Scientist: The target is a NIPSNAP family protein from Actinomycetota: MIVEQRDYHVFTGKLPELVRLYADDGIAIQQEVLGGFIGAFTTDVGALSTYTSLWGYPSYAARDERRATLQAREDWRAFLVRIQPLIHTQQNRILVPTPFSPIGS

The starting nanobody, numbered sequentially along its chain, is: QWQLVESGGGLVQAGGSLRLSCTASGFTVSTAVMGWYRQTAGNEREWVAFIYRGLGTVYADSVKGRFTISRDNAKNTVYLQMNSLKPEDTAVYYCAARRKPAFSLSWGQGTPVTVSS

Here is the predicted structure of the unmutated complex.
């Protein structure tokens, strides 16, 4: 099992709008296509104005397939057009659960 | 068993307006991403508008500012208000629902729209 962390660095003042758009419209599409939703968070201390989401996949192959399926959906691509102006930069990392992690063990 | 039924198509002169309706049965429209597609002869279907579960809307560039998608949960119906129609809007218009990620889009029968110059 792998866990993907995705960080969106959102323009100052735009984080509430980004969170609302995901809550209302986007997260349900992501959850249905990707599966393995762990959670989404905003940063309270540190790199402010950051939206972070965590996603579990059984393998890299599953991640690649599910992300390709998501990116092929016209309704998802159209949703991205609505949020992209709010996002300054983005980054990700792939995490491997430890044996004592409640996720992936 | 689900079903999508479109209505409201027809012949209209350029600059005119039409309102398309799509009534769903067998599922609740508020649980799906609903949309409109159109198809001209010899071409693939192209998306026109989506309405998301939370009522967010998005439009193709070719119709932005002229078309409005809306949803009436009480009637289980999605509408497409088409204003300032152009001859290039001539197509068969299809209501579509995306209910599960593993399913292809579910389609209605289509309603033809002809815009004369």
């Amino acid at each position: 099992m792998i866990v993907e962390q995705r960080d969106y660095h959102v323009f100052t003042g735009k984080l509430p709008e980004l969170v609302r758009l995901y809550a209302d419209d986007g997260i349900a599409i992501q959850q249905e296509v990707l599966g393995g939703f762990i959670g989404a968070f905003t940063t309270d201390v540190g790199a402010l104005s950051t939206y972070t989401s965590l996603w579990g996949y059984p393998s890299y192959a599953a991640r690649d397939e599910r992300r390709a399926t998501l990116q092929a959906r016209e309704d998802w691509r159209a949703f991205l057009v609505r949020i992209q102006p709010l996002i300054h930069t983005q980054q990700n990392r792939i995490l491997v659960p430890t044996p004592f992690s409640p996720i992936g063990s | 068993q689900w079903q999508l039924v479109e209505s409201g198509g027809g012949l209209v002169q350029a600059g005119g307006s039409l309102r398309l309706s799509c009534t769903a049965s067998g599922f609740t429209v508020s649980t799906a991403v609903m949309g409109w597609y159109r198809q001209t002869a010899g071409n693939e279907r192209e998306w026109v508008a989506f309405i998301y579960r939370g009522l967010g809307t998005v439009y193709a560039d070719s119709v932005k500012g002229r078309f409005t998608i809306s949803r009436d949960n009480a009637k289980n119906t999605v509408y497409l208000q088409m204003n300032s129609l152009k001859p290039e809007d001539t197509a068969v218009y299809y209501c579509a629902a995306r209910r599960k990620p593993a399913f292809s889009l579910s389609w209605g029968q289509g309603t033809p729209v002809t815009v004369s110059s």

Colleague: All the structures and binding changes here are computed predictions, not laboratory observations.

Scientist: After changing the binder's valine 33 to asparagine and valine 58 to tyrosine, how well does it bind?

Colleague: Less well, the predictions say, so the starting design remains our reference. Val33 in CDR1 rests against the target's Ile29 and Asp75, and Val58 in CDR2 against the target's Ala78. The edited binder has no reliable modelled position. Asparagine may be too polar or tyrosine too bulky, but this design cannot separate their effects.

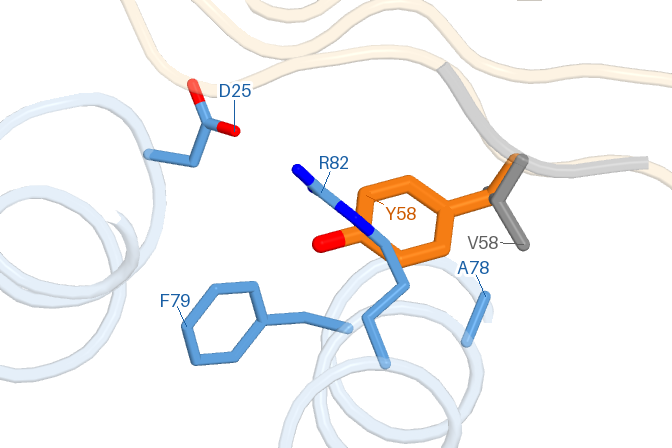
Valine 58 to tyrosine, overlaid on the earlier pose, with the old side chain gray, the new one orange, and target Asp25, Ala78, Phe79 and Arg82 blue. In every panel, a dashed line is a polar contact in that particular model; the text counts only contacts that most of the models share.

Scientist: What happens to binding with arginine 53 to tyrosine?

Colleague: It is predicted to deteriorate. In the reference, this CDR2 arginine lies against the target's Ala28 and forms a salt bridge with its Glu32. Where tyrosine would sit is uncertain, but it has no positive charge to offer the glutamate, which plausibly explains the loss. Arg53 stays.

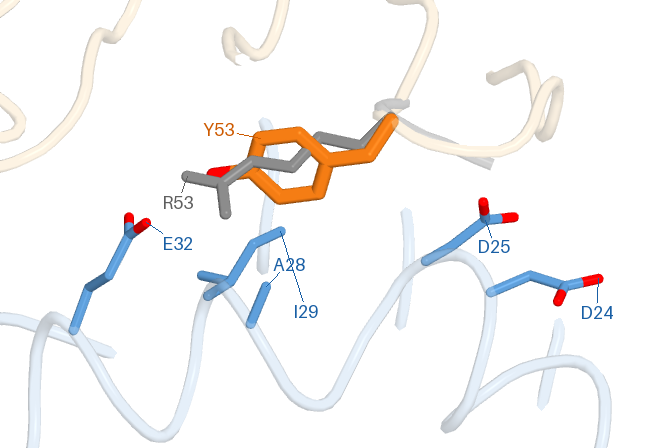
Arginine 53 to tyrosine, overlaid on the earlier pose beside target Ala28, Ile29 and Glu32.

Scientist: With proline 101 to glycine, would the binder's grip change?

Colleague: Its predicted grip tightens greatly, and this design becomes the reference. Pro101 in CDR3 only grazes the target's Glu32, whereas Gly101 makes a backbone hydrogen bond to it. Proline's ring restricts the backbone and leaves it without an amide hydrogen, so glycine may supply both a donor and the freedom to aim it. The gain comes even though the binder's Tyr52 loses its packing against target Arg82.

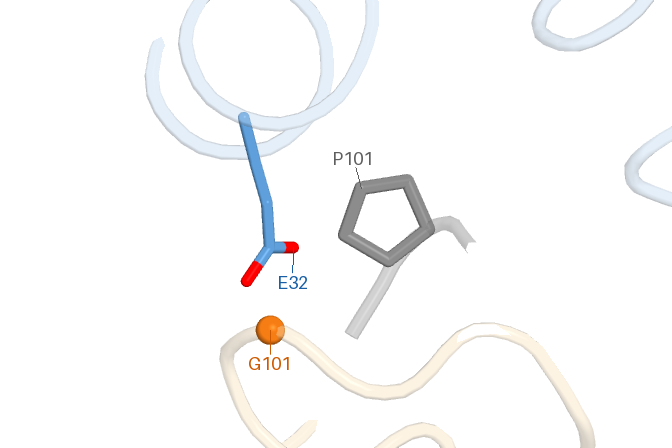
Proline 101 to glycine, shown with target Glu32.

Scientist: Is phenylalanine 50 to histidine a help, a hindrance or neither?

Colleague: A major hindrance to predicted binding, so Phe50 stays. Its ring, in CDR2, covers Glu74, Asp75 and Ala78 on a target helix. The histidine design cannot be placed with confidence. Although acidic neighbours might seem to invite histidine, I infer that this spot needs the broader, nonpolar face of phenylalanine.

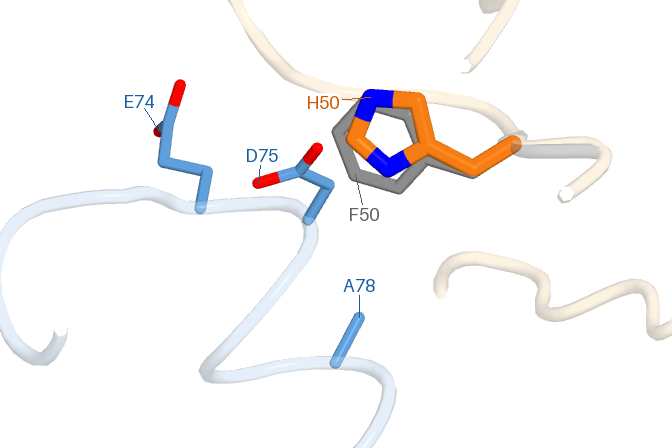
Phenylalanine 50 to histidine, overlaid on the earlier pose beside target Glu74, Asp75 and Ala78.

Scientist: Should glycine 56 to glutamine go into an affinity-maturation round?

Colleague: No, it is expected to undermine binding severely. Gly56 in CDR2 hydrogen-bonds through its backbone to the target's Asp25, and no dependable complex emerges with glutamine. Glycine allows backbone angles that other residues disfavor, so a side chain here may distort the turn that presents this bond.

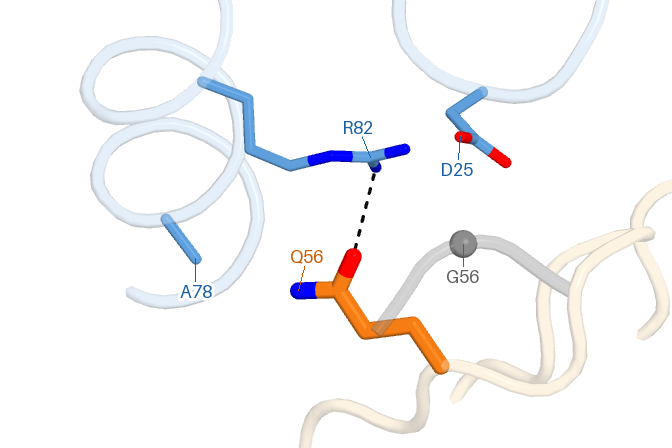
Glycine 56 to glutamine, with target Asp25, Ala78 and Arg82.

Scientist: How well does the binder do after arginine 53 to phenylalanine?

Colleague: Far less well in the predictions, and the edit is dropped. In the present reference, Arg53 contributes a salt bridge to target Glu32. Phenylalanine's contacts are unresolved, but like tyrosine it substitutes a neutral ring for a flexible, charged side chain, again suggesting that the charge pair matters.

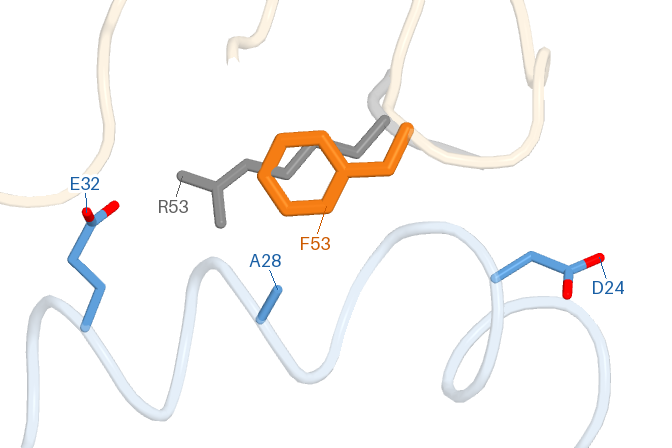
Arginine 53 to phenylalanine, overlaid on the earlier pose beside target Asp24, Ala28 and Glu32.

Scientist: What happens when the binder carries both tyrosine 52 to phenylalanine and glycine 54 to lysine?

Colleague: Predicted binding deteriorates sharply, so neither CDR2 edit is kept. Tyr52 nestles among the target's Asp25, Ile29, Asp75 and Phe79, hydrogen-bonding to the backbone of the last two. Gly54 uses its own backbone to bond with the target's Asp24 backbone and with Asp25. The new design has no trustworthy pose. Phenylalanine lacks the hydrogen-bonding hydroxyl, and lysine may strain the turn despite its complementary charge. Either or both could be responsible.

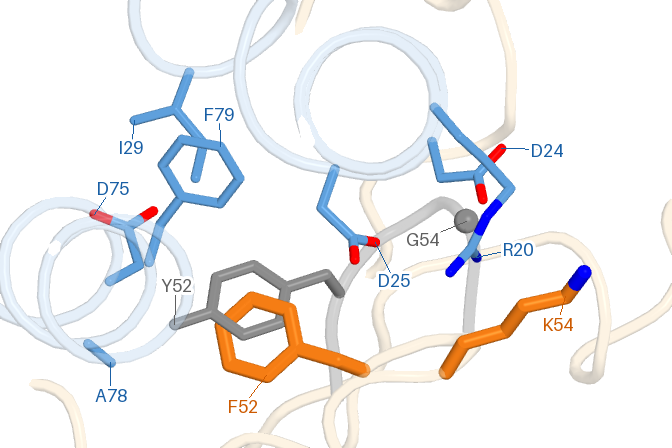
Tyrosine 52 to phenylalanine and glycine 54 to lysine, with target Asp24, Asp25, Ile29, Asp75 and Phe79.

Scientist: Would leucine 105 to methionine alter its hold on the target?

Colleague: Yes, the modelled hold tightens, and Met105 joins Gly101 in the reference. Neither leucine nor methionine at this CDR3 position touches the target consistently, so the contacts do not explain the improvement.

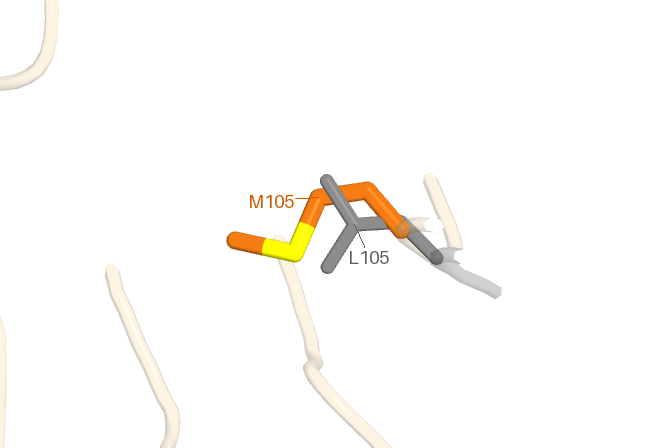
Leucine 105 to methionine, with no target residue near enough to draw.

Scientist: What is your verdict on threonine 57 to isoleucine?

Colleague: A large hindrance, as computed, so Thr57 remains. This CDR2 residue merely brushes target Arg82, yet with isoleucine the binder's placement becomes uncertain. So slight a contact hardly accounts for that. Isoleucine keeps threonine's branching but loses its hydroxyl and adds bulk, which might unsettle the loop itself.

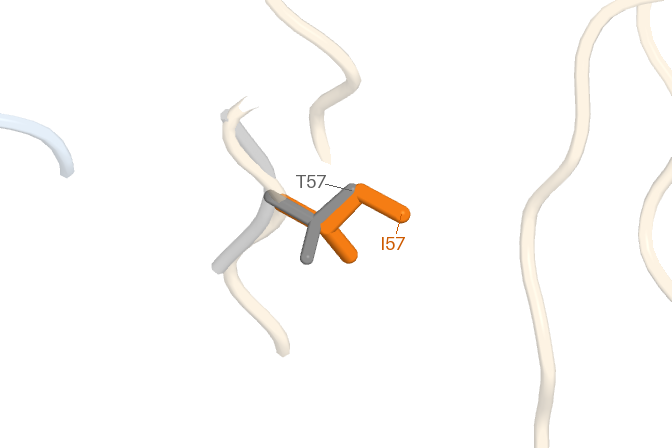
Threonine 57 to isoleucine, with no target residue within drawing range.

Scientist: Does threonine 57 to glutamine belong in a maturation round?

Colleague: No, predicted binding suffers badly. Gln57 skims target Arg82 just as threonine does, so the contacts leave this unexplained. With both a polar and a nonpolar replacement faring poorly, I suspect that CDR2 depends on threonine's particular combination of shape and hydroxyl.

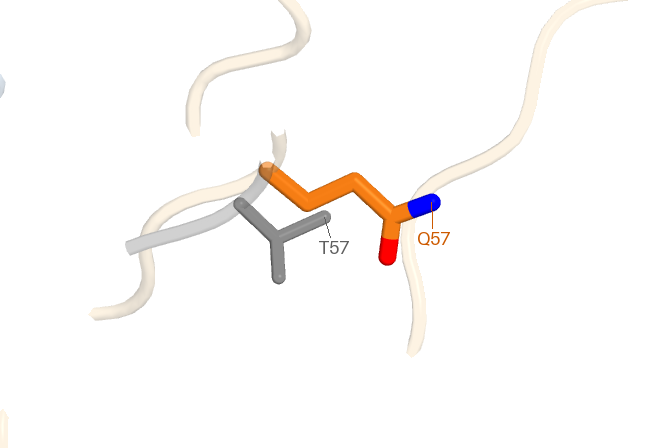
Threonine 57 to glutamine, with no target residue close enough to show.

Scientist: After glycine 54 to tyrosine and valine 58 to lysine, how well does it bind?

Colleague: It is expected to bind much less well, and the reference stands. There, Gly54 makes its backbone bonds to target Asp24 and Asp25, while Val58 now touches target Arg82 as well as Ala78. The edited complex is too uncertain to read. Tyrosine could crowd the turn, and lysine would bring a positive charge near the target's arginine, but neither effect is isolated.

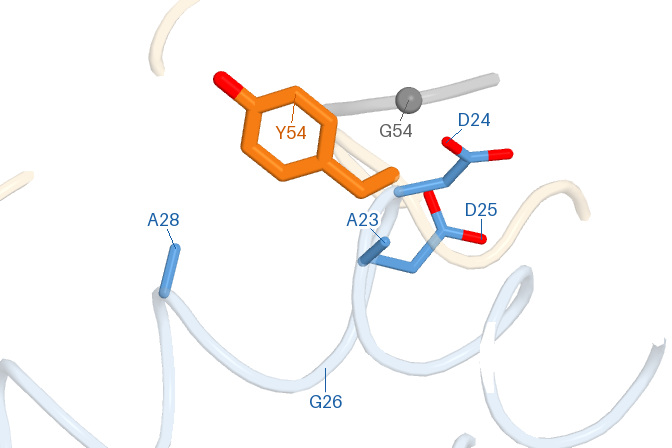
Glycine 54 to tyrosine, overlaid on the earlier pose beside target Asp24, Asp25 and Ala28.

Scientist: What does glycine 56 to serine do to binding?

Colleague: Modelled binding falls steeply, so Gly56 is retained. The serine design gives no clear pose in which to check the backbone bond to target Asp25. Since a small side chain fares poorly just as glutamine does, the likely requirement is glycine's backbone freedom or its lack of bulk.

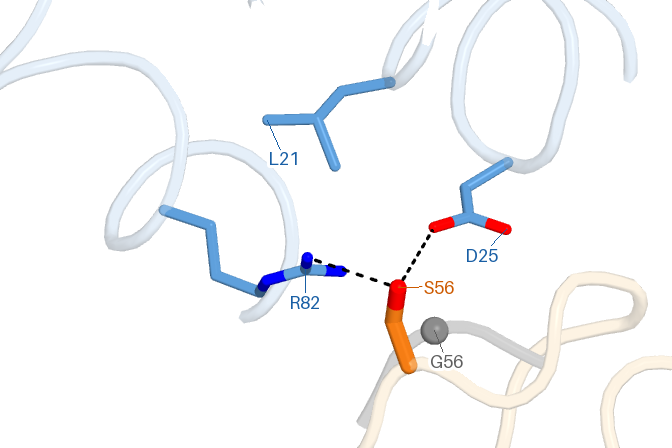
Glycine 56 to serine, with target Leu21, Asp25 and Arg82.

Scientist: Would the grip change with tyrosine 52 to glutamine?

Colleague: It is predicted to loosen greatly, and Tyr52 stays. In this reference the tyrosine lies against target Asp25, Ile29, Asp75, Phe79 and, once again, Arg82, with its hydrogen bonds to the target backbone intact. Glutamine cannot be positioned reliably. It can form hydrogen bonds, but probably cannot fill the space between these helical stretches as a ring does.

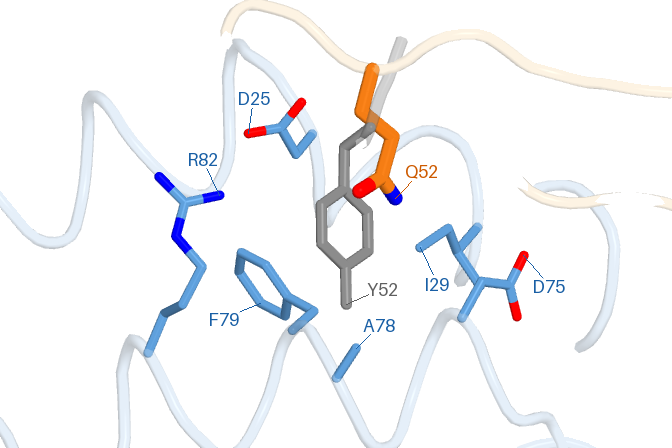
Tyrosine 52 to glutamine, with target Asp25, Ile29, Asp75, Phe79 and Arg82.

Scientist: Is glycine 54 to tyrosine together with valine 58 to leucine a help, a hindrance or neither?

Colleague: A severe predicted hindrance, and both edits are set aside. With no convincing pose, the fate of Gly54's bonds to target Asp24 and Asp25 is unknown, as is that of the packing against target Ala78 and Arg82. Leucine is a milder replacement for valine than lysine, which casts suspicion on the shared Tyr54. Still, leucine's different branching could carry its own cost.

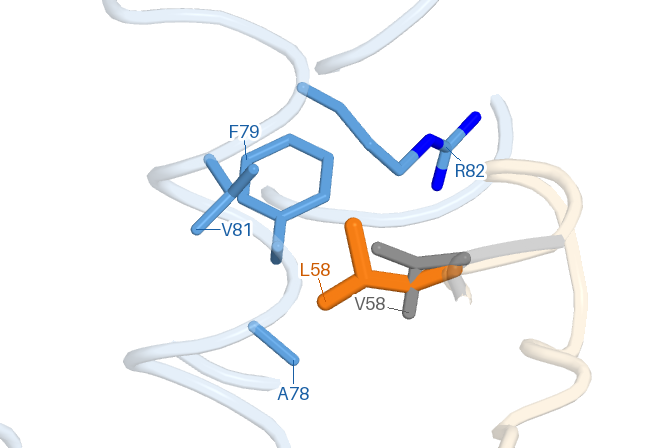
Valine 58 to leucine, overlaid on the earlier pose beside target Ala78, Phe79, Val81 and Arg82.

Scientist: Should arginine 53 to tryptophan go forward for maturation?

Colleague: No, it greatly weakens computed binding. Trp53 settles against target Ala28 and Ile29, but gives up the salt bridge to Glu32, and the binder shifts. Its Val33 leaves target Ile29, its Gly54 loses the backbone bond to target Asp24, and its Gly56 loses the bond to target Asp25. Accommodating the large ring appears to pull neighbouring contacts apart.

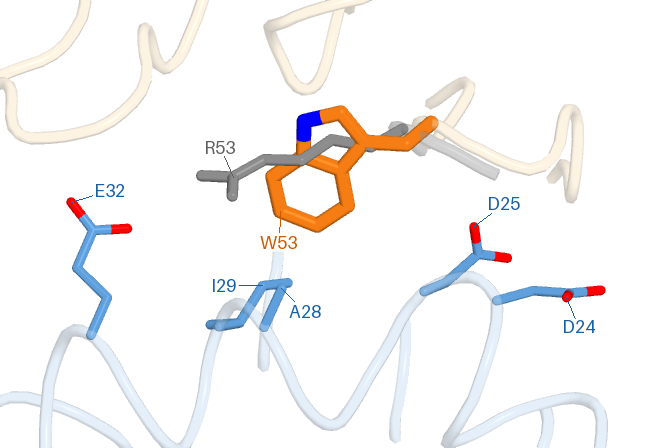
Arginine 53 to tryptophan, with target Asp24, Asp25, Ala28, Ile29 and Glu32.

Scientist: How well does it bind after valine 33 to isoleucine and leucine 55 to glycine?

Colleague: Better, according to the predictions, and both edits enter the reference. Ile33 keeps valine's contacts with target Ile29 and Asp75, while position 55 in CDR2 only grazes target Asp25 before and after. Elsewhere, the binder's Arg98 gains a salt bridge to target Asp75. Isoleucine's extra carbon may improve the fit, and glycine may relax the turn, but neither can be credited alone.

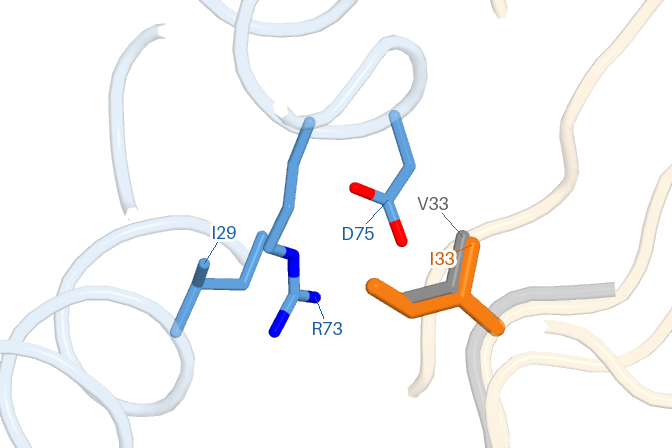
Valine 33 to isoleucine, with target Ile29, Arg73 and Asp75.

Scientist: What happens with isoleucine 33 to histidine?

Colleague: Expected binding deteriorates heavily, so Ile33 is kept. Isoleucine offers a nonpolar surface to target Ile29 and also meets Asp75, whereas the histidine design has no well-defined arrangement. A flat, polar ring probably suits that space poorly. The earlier asparagine design is consistent with a dislike of polarity here, although it carries another edit too.

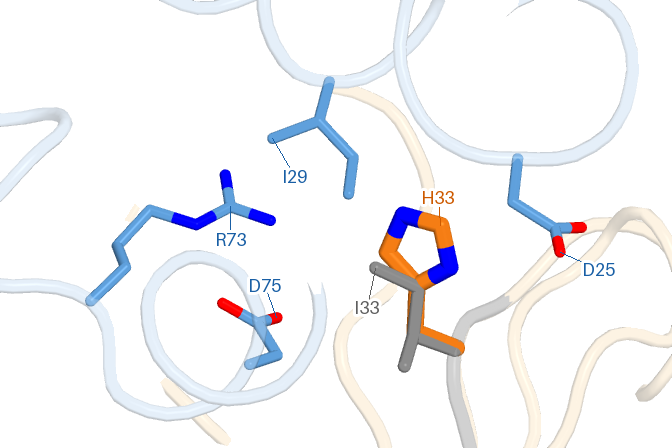
Isoleucine 33 to histidine, overlaid on the earlier pose beside target Ile29, Arg73 and Asp75.

Scientist: Would arginine 53 to proline affect the grip?

Colleague: Yes, the predicted grip is far looser, and the reference is unchanged. The new contacts cannot be assigned, but proline, like the aromatic replacements, cannot form arginine's salt bridge with target Glu32. It may also constrain the backbone between the binder's Tyr52 and Gly54.

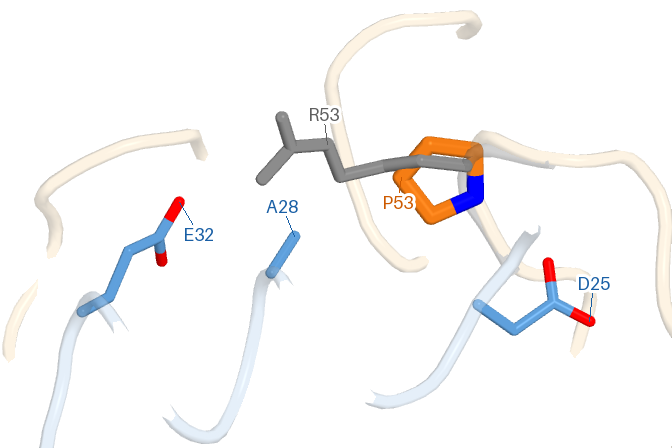
Arginine 53 to proline, overlaid on the earlier pose beside target Asp25, Ala28 and Glu32.

Scientist: Which design is best overall?

Colleague: The one combining valine 33 to isoleucine, leucine 55 to glycine, proline 101 to glycine and leucine 105 to methionine. It is predicted to bind far better than the start, with a confidently modelled interface.

Its sequence is: QWQLVESGGGLVQAGGSLRLSCTASGFTVSTAIMGWYRQTAGNEREWVAFIYRGGGTVYADSVKGRFTISRDNAKNTVYLQMNSLKPEDTAVYYCAARRKGAFSMSWGQGTPVTVSS

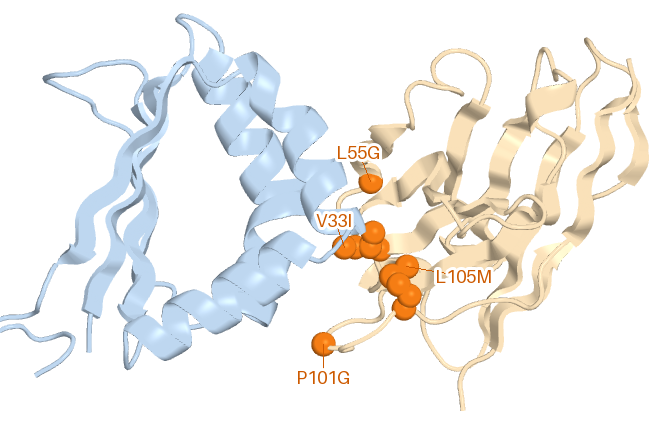
The whole final complex, with the target pale blue, the binder pale orange and side chains that differ from the start as orange spheres.

Scientist: What does this target want from a binder?

Colleague: The predictions favor a binder that meets its largely acidic helical surface with close packing, backbone hydrogen bonds and well-placed positive charges. CDR2 carries much of the interface. It favors a nonpolar ring at Phe50, a ring with a hydroxyl at Tyr52, and the positive Arg53 opposite target Glu32. Gly54 and Gly56 present the binder's backbone to target Asp25, and Thr57 is best retained despite its faint contact. The compact Val58 covers target Ala78 and Arg82, though the evidence for binder positions 54 and 58 comes only from paired edits.

Around that loop, the favored design sets the aliphatic Ile33 against target Ile29, framework Tyr37 and Trp47 against target Glu74, Arg98 beside target Asp75, and the Gly101 backbone beside target Glu32. It also carries Gly55 and Met105, whose roles are unclear.

On the binder, the predictions argue against proline at 101, histidine at 33 or 50, glutamine at 52, aromatic residues or proline at 53, and added side chains on the glycines that hydrogen-bond from CDR2.